# A nanobody against an ABM domain-containing protein

The target is an ABM domain-containing protein from Chloroflexota.

Target sequence: MAIRLIVHLQALPGKQEEMVDAYRKRVKEVRSEPGCIDFRAFQDIENPDQIVLIEGWESQESLTVHGSVPKDPSATDPQSLRTAVGHERYEYE

Starting nanobody, numbered sequentially like the target: QVQLQESGGGLVQAGGSLRLSCAASGSTIPIGEMTWYRQAPGKQREWVATMGSNGKTNYASSVEGRFTLSRDNAKNTVYLQMNSLKPEDTAVYYCNLWKDYRLYWGQGTQVTVSS

Here is the predicted structure of the unmutated complex.
């Protein structure tokens, strides 16, 4: 059972550019993880302090492993720059 | 199984205050990401405020400065303090929890602000 995630993110006040820069790097890192089908980030045209992540995972196991990957202490954690404003999850064959 | 229950809604005059609660029960601690939404009749559900798992808070521009999130980890509860309420804040307010890549919803609590 593959998993589609759509995650809507809002930058913290004043953190728009830093958030976008962090995700340019982050999407490349995640795409190399086992079981990642795709991982893309899109900036909202009307609200540029928002981005949407569209993620594809081969299984819940691959997604669980992704959640346990240690964070790089030398890089800015993208979660320090934003909060989610929405999540969507879909399971498919 | 995680369950969420909103409470604290009601009828209040414009300029008044309400405090909403979202209580989580089950094995989940409110360490995950807790979000408030609202939906007025005939409108799309809109984001109101989020408390990230790291404790950072963020607010929609329509409520910033009037609404404040807080949490009590011992009670597995997130609070939304709503001050300076306006008739346009009238809606059903929903909380959700995003934890371990799963989404849990409450059933909603009605807030009605009369002029």
């Amino acid at each position: 059972m593959a998993i589609r995630l759509i995650v809507h993110l809002q930058a913290l006040p004043g953190k728009q550019e830093e958030m976008v820069d962090a995700y340019r790097k982050r999407v490349k890192e995640v795409r190399s993880e086992p079981g990642c089908i795709d991982f893309r980030a899109f900036q909202d045209i009307e609200n540029p302090d928002q981005i949407v992540l569209i993620e594809g995972w081969e299984s819940q196991e691959s997604l669980t492993v992704h959640g346990s990957v240690p964070k790089d202490p030398s890089a800015t954690d993208p979660q320090s720059l934003r909060t989610a404003v929405g999540h969507e999850r879909y399971e498919y064959e | 199984q995680v369950q969420l229950q909103e409470s604290g809604g009601g009828l209040v005059q414009a300029g008044g205050s309400l405090r909403l609660s979202c209580a989580a029960s089950g094995s989940t601690i409110p360490i995950g990401e807790m979000t408030w939404y609202r939906q007025a009749p005939g409108k799309q559900r809109e984001w109101v405020a989020t408390m990230g798992s790291n404790g950072k808070t963020n607010y929609a521009s329509s409520v910033e400065g009037r609404f404040t999130l807080s949490r009590d980890n011992a009670k597995n509860t997130v609070y939304l303090q709503m001050n300076s309420l306006k008739p346009e804040d009238t809606a059903v307010y929903y909380c959700n929890l995003w934890k371990d890549y799963r989404l849990y919803w409450g059933q909603g609590t009605q807030v009605t602000v009369s002029s």

Every structure and every effect on binding described here is predicted by computation, not measured.

## The CDR3 loop

The first mutant, R102K, alters the binder's Arg102, which forms a salt bridge with the target's Glu91 while lying near the like charge of target Arg89. The swap is computed to be strongly unfavorable. No reliable bound arrangement emerges. Lysine keeps the positive charge, so charge alone is evidently not enough here, but the contacts do not explain so large a loss.

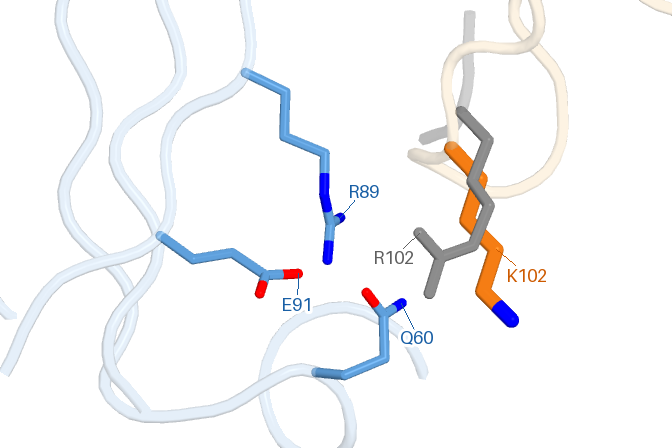
R102K near target Gln60, Arg89 and Glu91, with the old side chain in gray, the new one in orange and target residues in blue. Each close-up shows one of several predicted models, with close polar atoms joined by dashes; only those that persist from model to model count as bonds in the text.

D100N removes the charge from the binder's Asp100, which only grazes target Gln60. This mutant is a poorer predicted binder than the starting design. Its placement on the target is uncertain. So faint a contact hardly accounts for the result, and the aspartate may instead help to shape the loop.

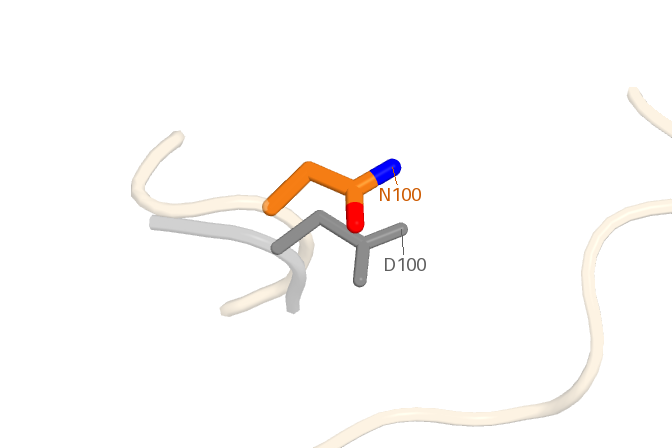
Close-up of D100N, with no target residue near enough to be drawn.

The binder's Leu103 rests against target His87, and L103Y puts an aromatic ring in its place. The predicted effect is strongly negative. The mutant finds no convincing position on the target, perhaps because tyrosine is too bulky for the space beside that strand.

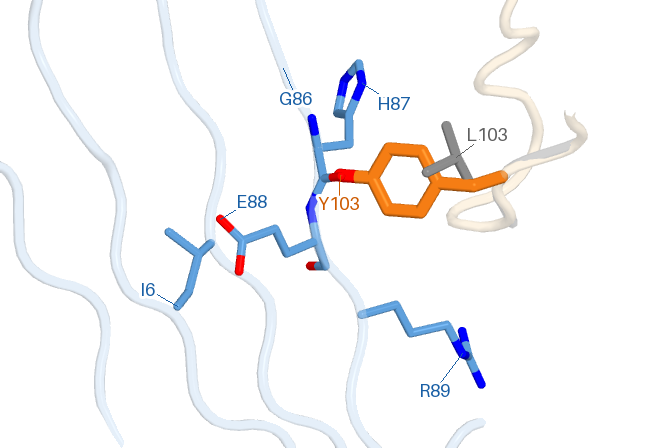
L103Y laid onto the earlier design's pose, with target Ile6, Gly86, His87, Glu88 and Arg89.

## The edges of the interface

In CDR2, K56Y replaces a lysine that brushes the target's Leu12 and Ser80. The swap is predicted to be harmless, though no real help. The new ring lies against target Gln79, apparently trading one peripheral contact for another. The starting design remains the best design so far.

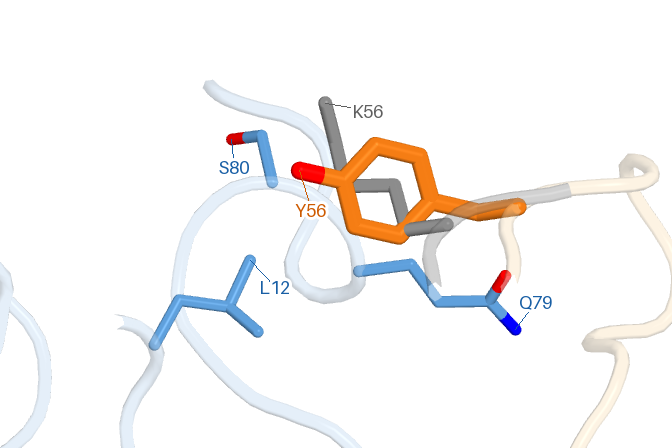
K56Y with target Leu12, Gln79 and Ser80.

D100T returns to the CDR3 aspartate and its glancing contact with target Gln60. The mutant is predicted to bind worse, and its complex cannot be modelled with confidence. Both neutral replacements fall short, which suggests a role for the carboxylate, although no target contact reveals what it is.

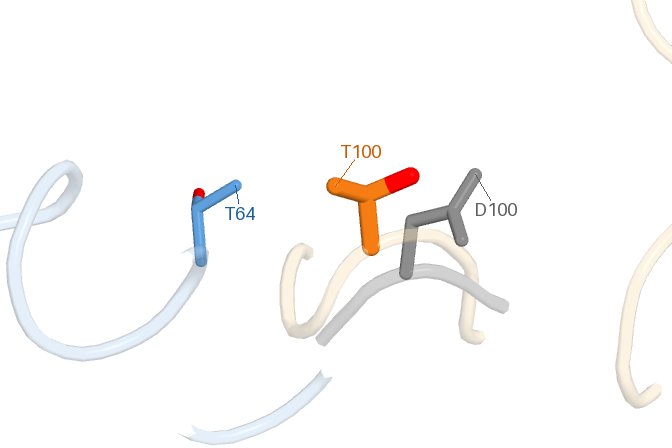
D100T with target Thr64.

## Along the target's strand and helix

The binder's Thr50, in CDR2, makes a hydrogen bond to the backbone of target Ala84. T50I keeps the branched shape but exchanges the hydroxyl for hydrocarbon. The result is a much poorer predicted binder, with no dependable pose. Isoleucine cannot make the hydrogen bond, and it probably also needs more room than the strand allows.

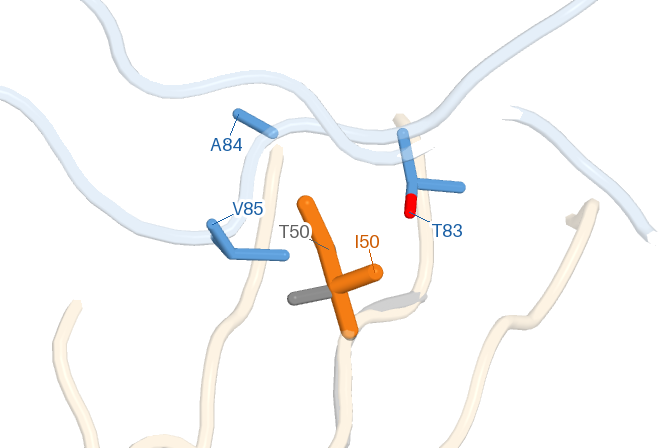
T50I laid onto the earlier design's pose, with target Thr83, Ala84 and Val85.

Y101N shrinks a CDR3 tyrosine that nestles against target Leu63, His66 and Gly67, and whose own backbone hydrogen-bonds to target Arg89. This swap is predicted to be very harmful. The binder no longer settles clearly into the site. Asparagine retains the backbone atoms, so the likely loss is the broad ring that covers this helical patch.

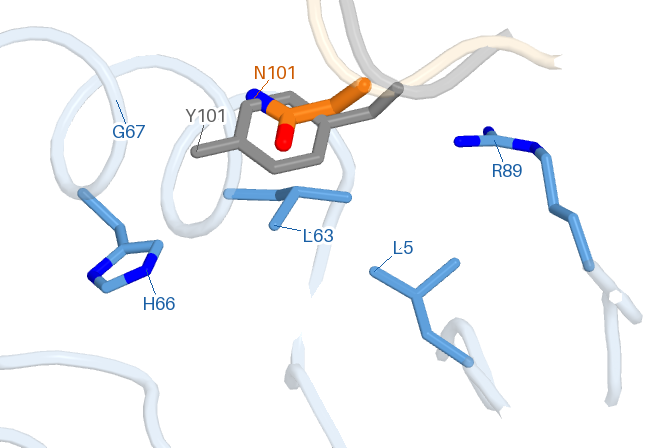
Y101N with target Leu5, Leu63, His66, Gly67 and Arg89.

T50N offers a polar amide in place of the threonine that bonds to the backbone of target Ala84. The predicted effect is again strongly negative, and the pose is unresolved. Polarity alone does not suffice. Isoleucine and asparagine are both larger than threonine, so the position seems to call for a small side chain with a well-placed hydroxyl.

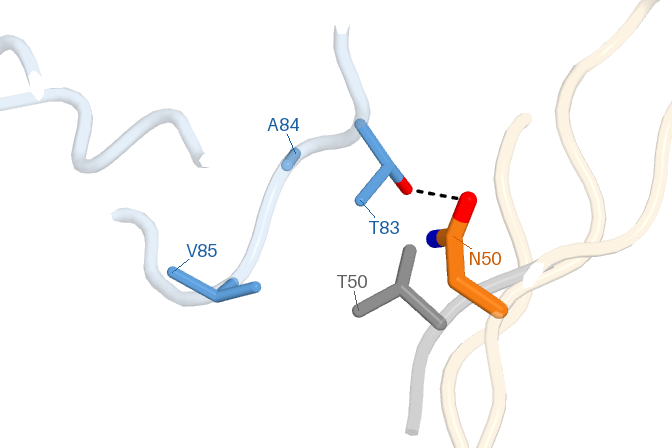
T50N with target Thr83, Ala84 and Val85.

With L103F, the binder's leucine next to target His87 becomes a ring without a hydroxyl. The mutant is predicted to bind far worse. As with tyrosine, no trustworthy complex results, which points to the size or rigidity of the ring as the shared problem.

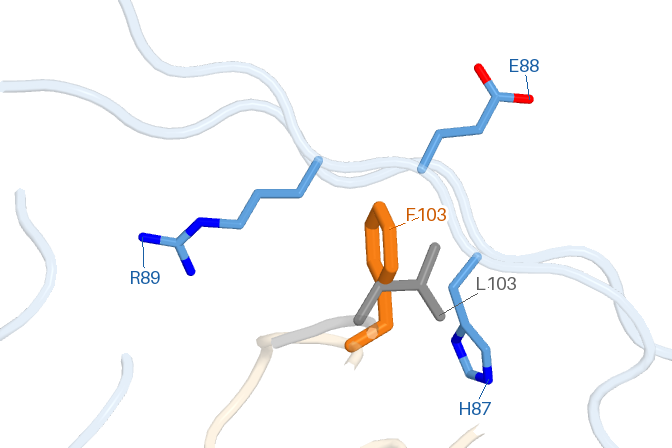
L103F with target His87, Glu88 and Arg89.

G52N adds a side chain in CDR2, where the binder's Gly52 has no lasting contact with the target. The swap is computed to be favorable, and this mutant becomes the best design so far. Asn52 makes only light contact with target Thr83 in this model. It may begin to fill a gap, but that contact alone says little about the gain.

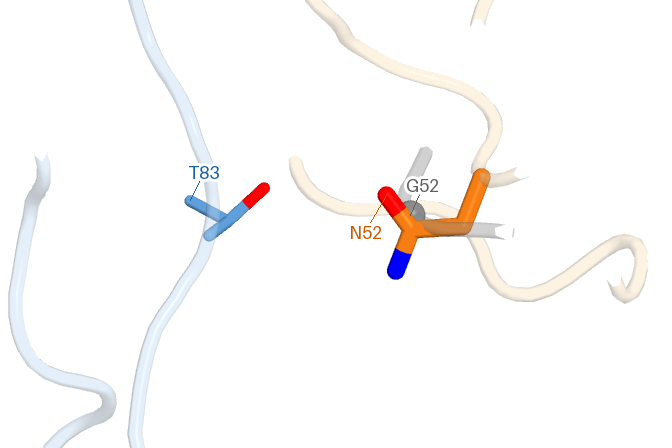
G52N with target Thr83.

In the design carrying Asn52, the binder's Leu103 leans on target His87 and Glu88. L103N substitutes a polar residue of similar size. The mutant is a better predicted binder, and the swap is carried forward. Asn103 hydrogen-bonds to the backbone of target His87. An exposed strand offers polar backbone groups that leucine cannot satisfy, and a compact amide can plausibly reach them without the crowding expected of a ring.

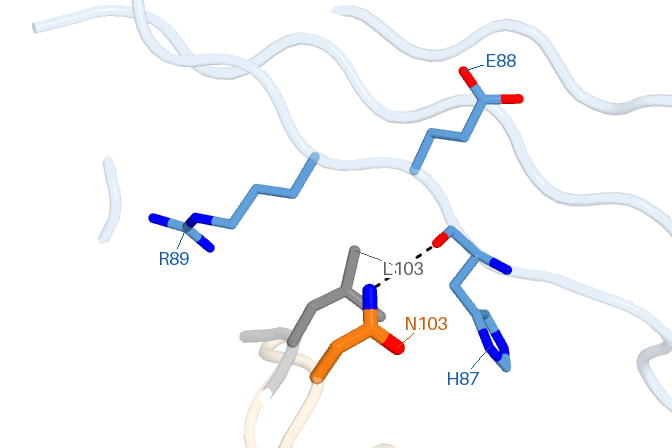
L103N with target His87, Glu88 and Arg89.

## CDR3 beside target Arg89

The binder's Tyr101 now hydrogen-bonds to the backbone of target Gly67, in addition to its contacts with Leu63, His66, Gly67 and Arg89. Y101L makes this side chain aliphatic. Against the best design so far, the swap is computed to be highly unfavorable. The model gives no firm placement. Leucine is hydrophobic, but it lacks both the flat ring and the hydroxyl, and either could matter.

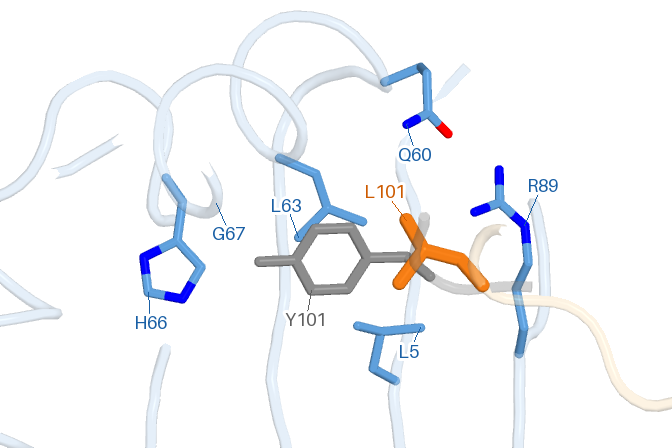
Y101L with target Leu5, Gln60, Leu63, His66, Gly67 and Arg89.

Y101I puts a differently branched side chain in place of the same tyrosine against the target's helix. It too is a far poorer predicted binder, without a credible bound position. Asparagine, leucine and isoleucine are all shorter than tyrosine and none is aromatic, so reach and shape probably count for more than hydrophobicity alone.

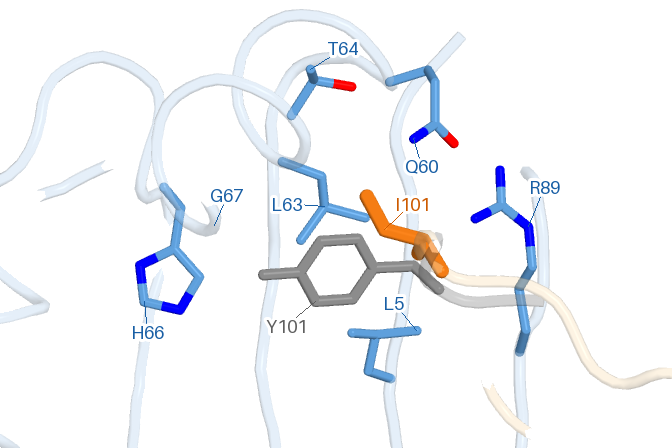
Y101I laid onto the earlier design's pose, with target Leu5, Gln60, Leu63, Thr64, His66, Gly67 and Arg89.

R102M removes the charge from the binder's Arg102, which lies along the like-charged target Arg89 and pairs with target Glu91. The predicted effect is neutral, and the swap is not kept. Met102 stays against Arg89. Nearby, the backbone of binder Asp100 gains a hydrogen bond to target Gln60, and binder Tyr101 reaches target Leu5. The salt bridge appears dispensable, perhaps because these contacts and the relief of repulsion offset its loss.

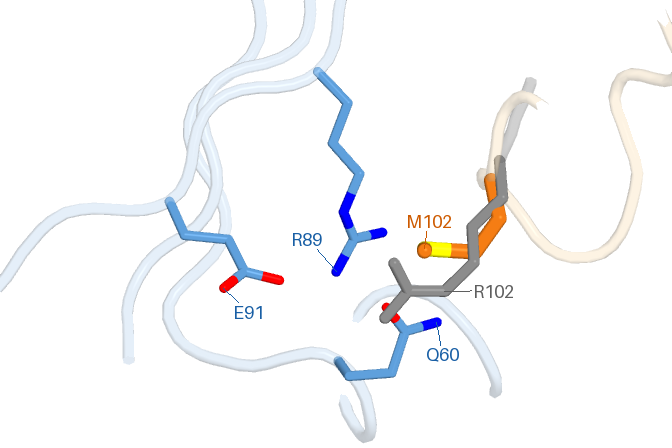
R102M with target Gln60, Arg89 and Glu91.

## CDR2 and CDR1

In the best design so far, the binder's Asn52 hydrogen-bonds to the backbones of target Gln79 and Arg82 and touches Thr83. N52T shortens it. The mutant is predicted to bind about as well, and asparagine stays. Thr52 sits against Gln79 without those hydrogen bonds, so having a small side chain here may matter more than the particular bonds it makes.

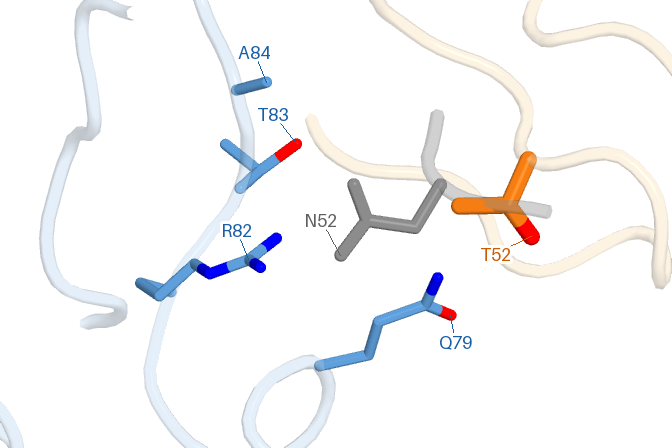
N52T with target Gln79, Arg82, Thr83 and Ala84.

E33R reverses the charge of the CDR1 glutamate that hydrogen-bonds to target His87. The swap is predicted to be severely harmful. No well-defined complex is obtained. Arginine is longer and cannot accept a hydrogen bond as glutamate does, and it may also bring positive charge too close to target Arg82.

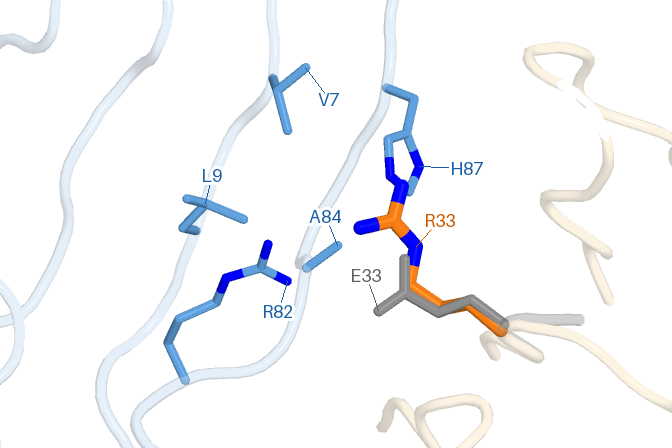
E33R laid onto the earlier design's pose, with target Val7, Leu9, Arg82, Ala84 and His87.

## Position 102 and other sites in combination

The next mutant combines T57I and R102Y. The binder's Thr57 skims target Leu12 and Thr83, while its Arg102 lies against target Arg89 and forms the salt bridge with Glu91. Together the swaps have a positive predicted effect, and both enter the best design so far. Ile57 has no persistent target contact, whereas Tyr102 both rests on Arg89 and hydrogen-bonds to it. Binder Tyr101 gains contact with target Leu5 and gives up its packing against His66 and Gly67. An uncharged ring is a chemically sensible partner for arginine, but neither swap is tested alone, so the gain belongs to the pair.

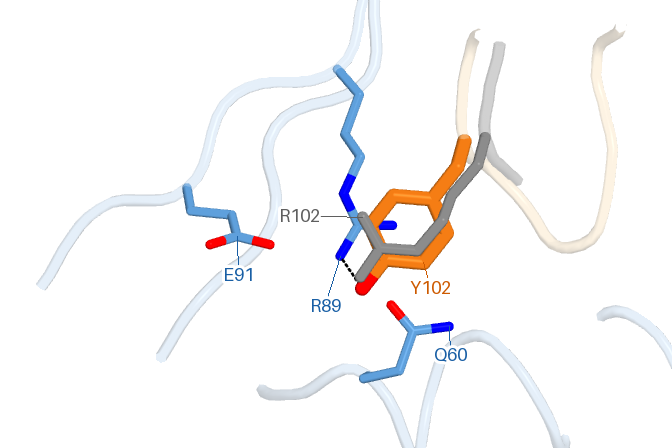
R102Y with target Gln60, Arg89 and Glu91.

Y102Q and N103K also come together. They replace the binder's tyrosine that touches and bonds to target Arg89, and its asparagine that bonds to the backbone of target His87. This mutant is predicted to bind much worse. Its position on the target is left in doubt. Loss of the ring, loss of the short amide or a new positive charge near Arg89 could each contribute, and their effects cannot be separated.

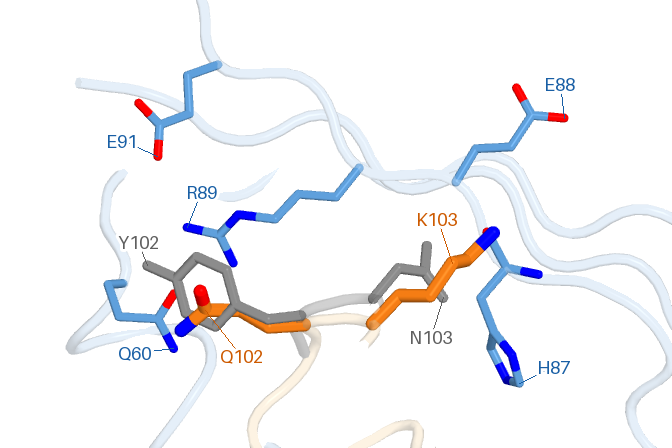
Y102Q and N103K with target Gln60, His87, Glu88, Arg89 and Glu91.

Y102E changes only the binder's tyrosine, with its packing and hydrogen bond to target Arg89. The swap is computed to be strongly unfavorable. Glu102 keeps contact with Arg89 and forms a salt bridge with it, and binder Asn54 gains a hydrogen bond to target Gln79. However, the new carboxylate also sits near target Glu91. With opposite charges side by side on the target, a charged residue here is likely to attract one while repelling the other, and glutamate sacrifices the ring as well.

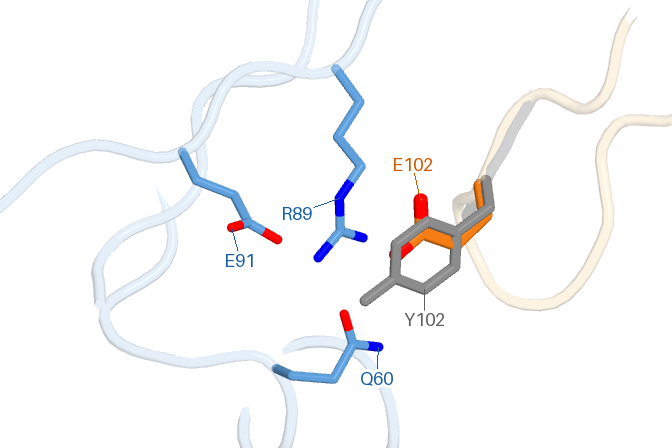
Y102E with target Gln60, Arg89 and Glu91.

## What the predictions favor

The best design overall carries G52N, T57I, R102Y and L103N. It is a far better predicted binder than the starting nanobody, and its interface is modelled with confidence.

Final sequence: QVQLQESGGGLVQAGGSLRLSCAASGSTIPIGEMTWYRQAPGKQREWVATMNSNGKINYASSVEGRFTLSRDNAKNTVYLQMNSLKPEDTAVYYCNLWKDYYNYWGQGTQVTVSS

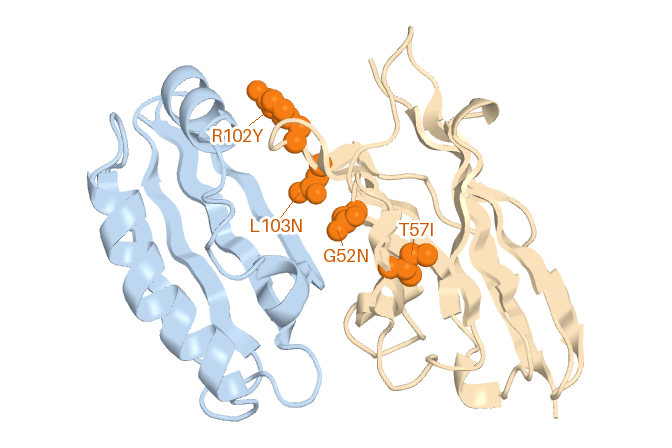
The whole final complex, with the target in pale blue, the binder in pale orange and the side chains that differ from the start as orange spheres.

The modelled interface centers on the target strand from Thr83 to Arg89. The binder's Glu33 and Trp98 hydrogen-bond to His87, with the tryptophan also lying against it. Framework Tyr37 bonds to the backbone of Val85, Trp47 covers Thr83 and Val85, and Asn58 touches and bonds to Thr83. Of these binder residues only Glu33 is varied, and the predictions favor it strongly over arginine.

In CDR3, the predictions favor tyrosine at 101, where it meets target Leu5 and Leu63 and bonds to the backbone of Gly67. At 102 they lean toward a large uncharged side chain against target Arg89, with tyrosine in the best design and methionine comparable to arginine. At 103 they favor a compact amide that bonds to the backbone of target His87. In CDR2, a small polar residue at 52 near target Gln79 is preferred to glycine, and position 56 tolerates tyrosine. Thr50 and Asp100 are best retained, although neither is among the main contacts of the final model.

The predictions argue against larger residues at 50, shorter nonaromatic residues at 101, lysine or glutamate at 102, and aromatic rings at 103. Overall, they favor close fit and well-placed hydrogen bonds along the target's strand over salt bridges to its Arg89 or Glu91.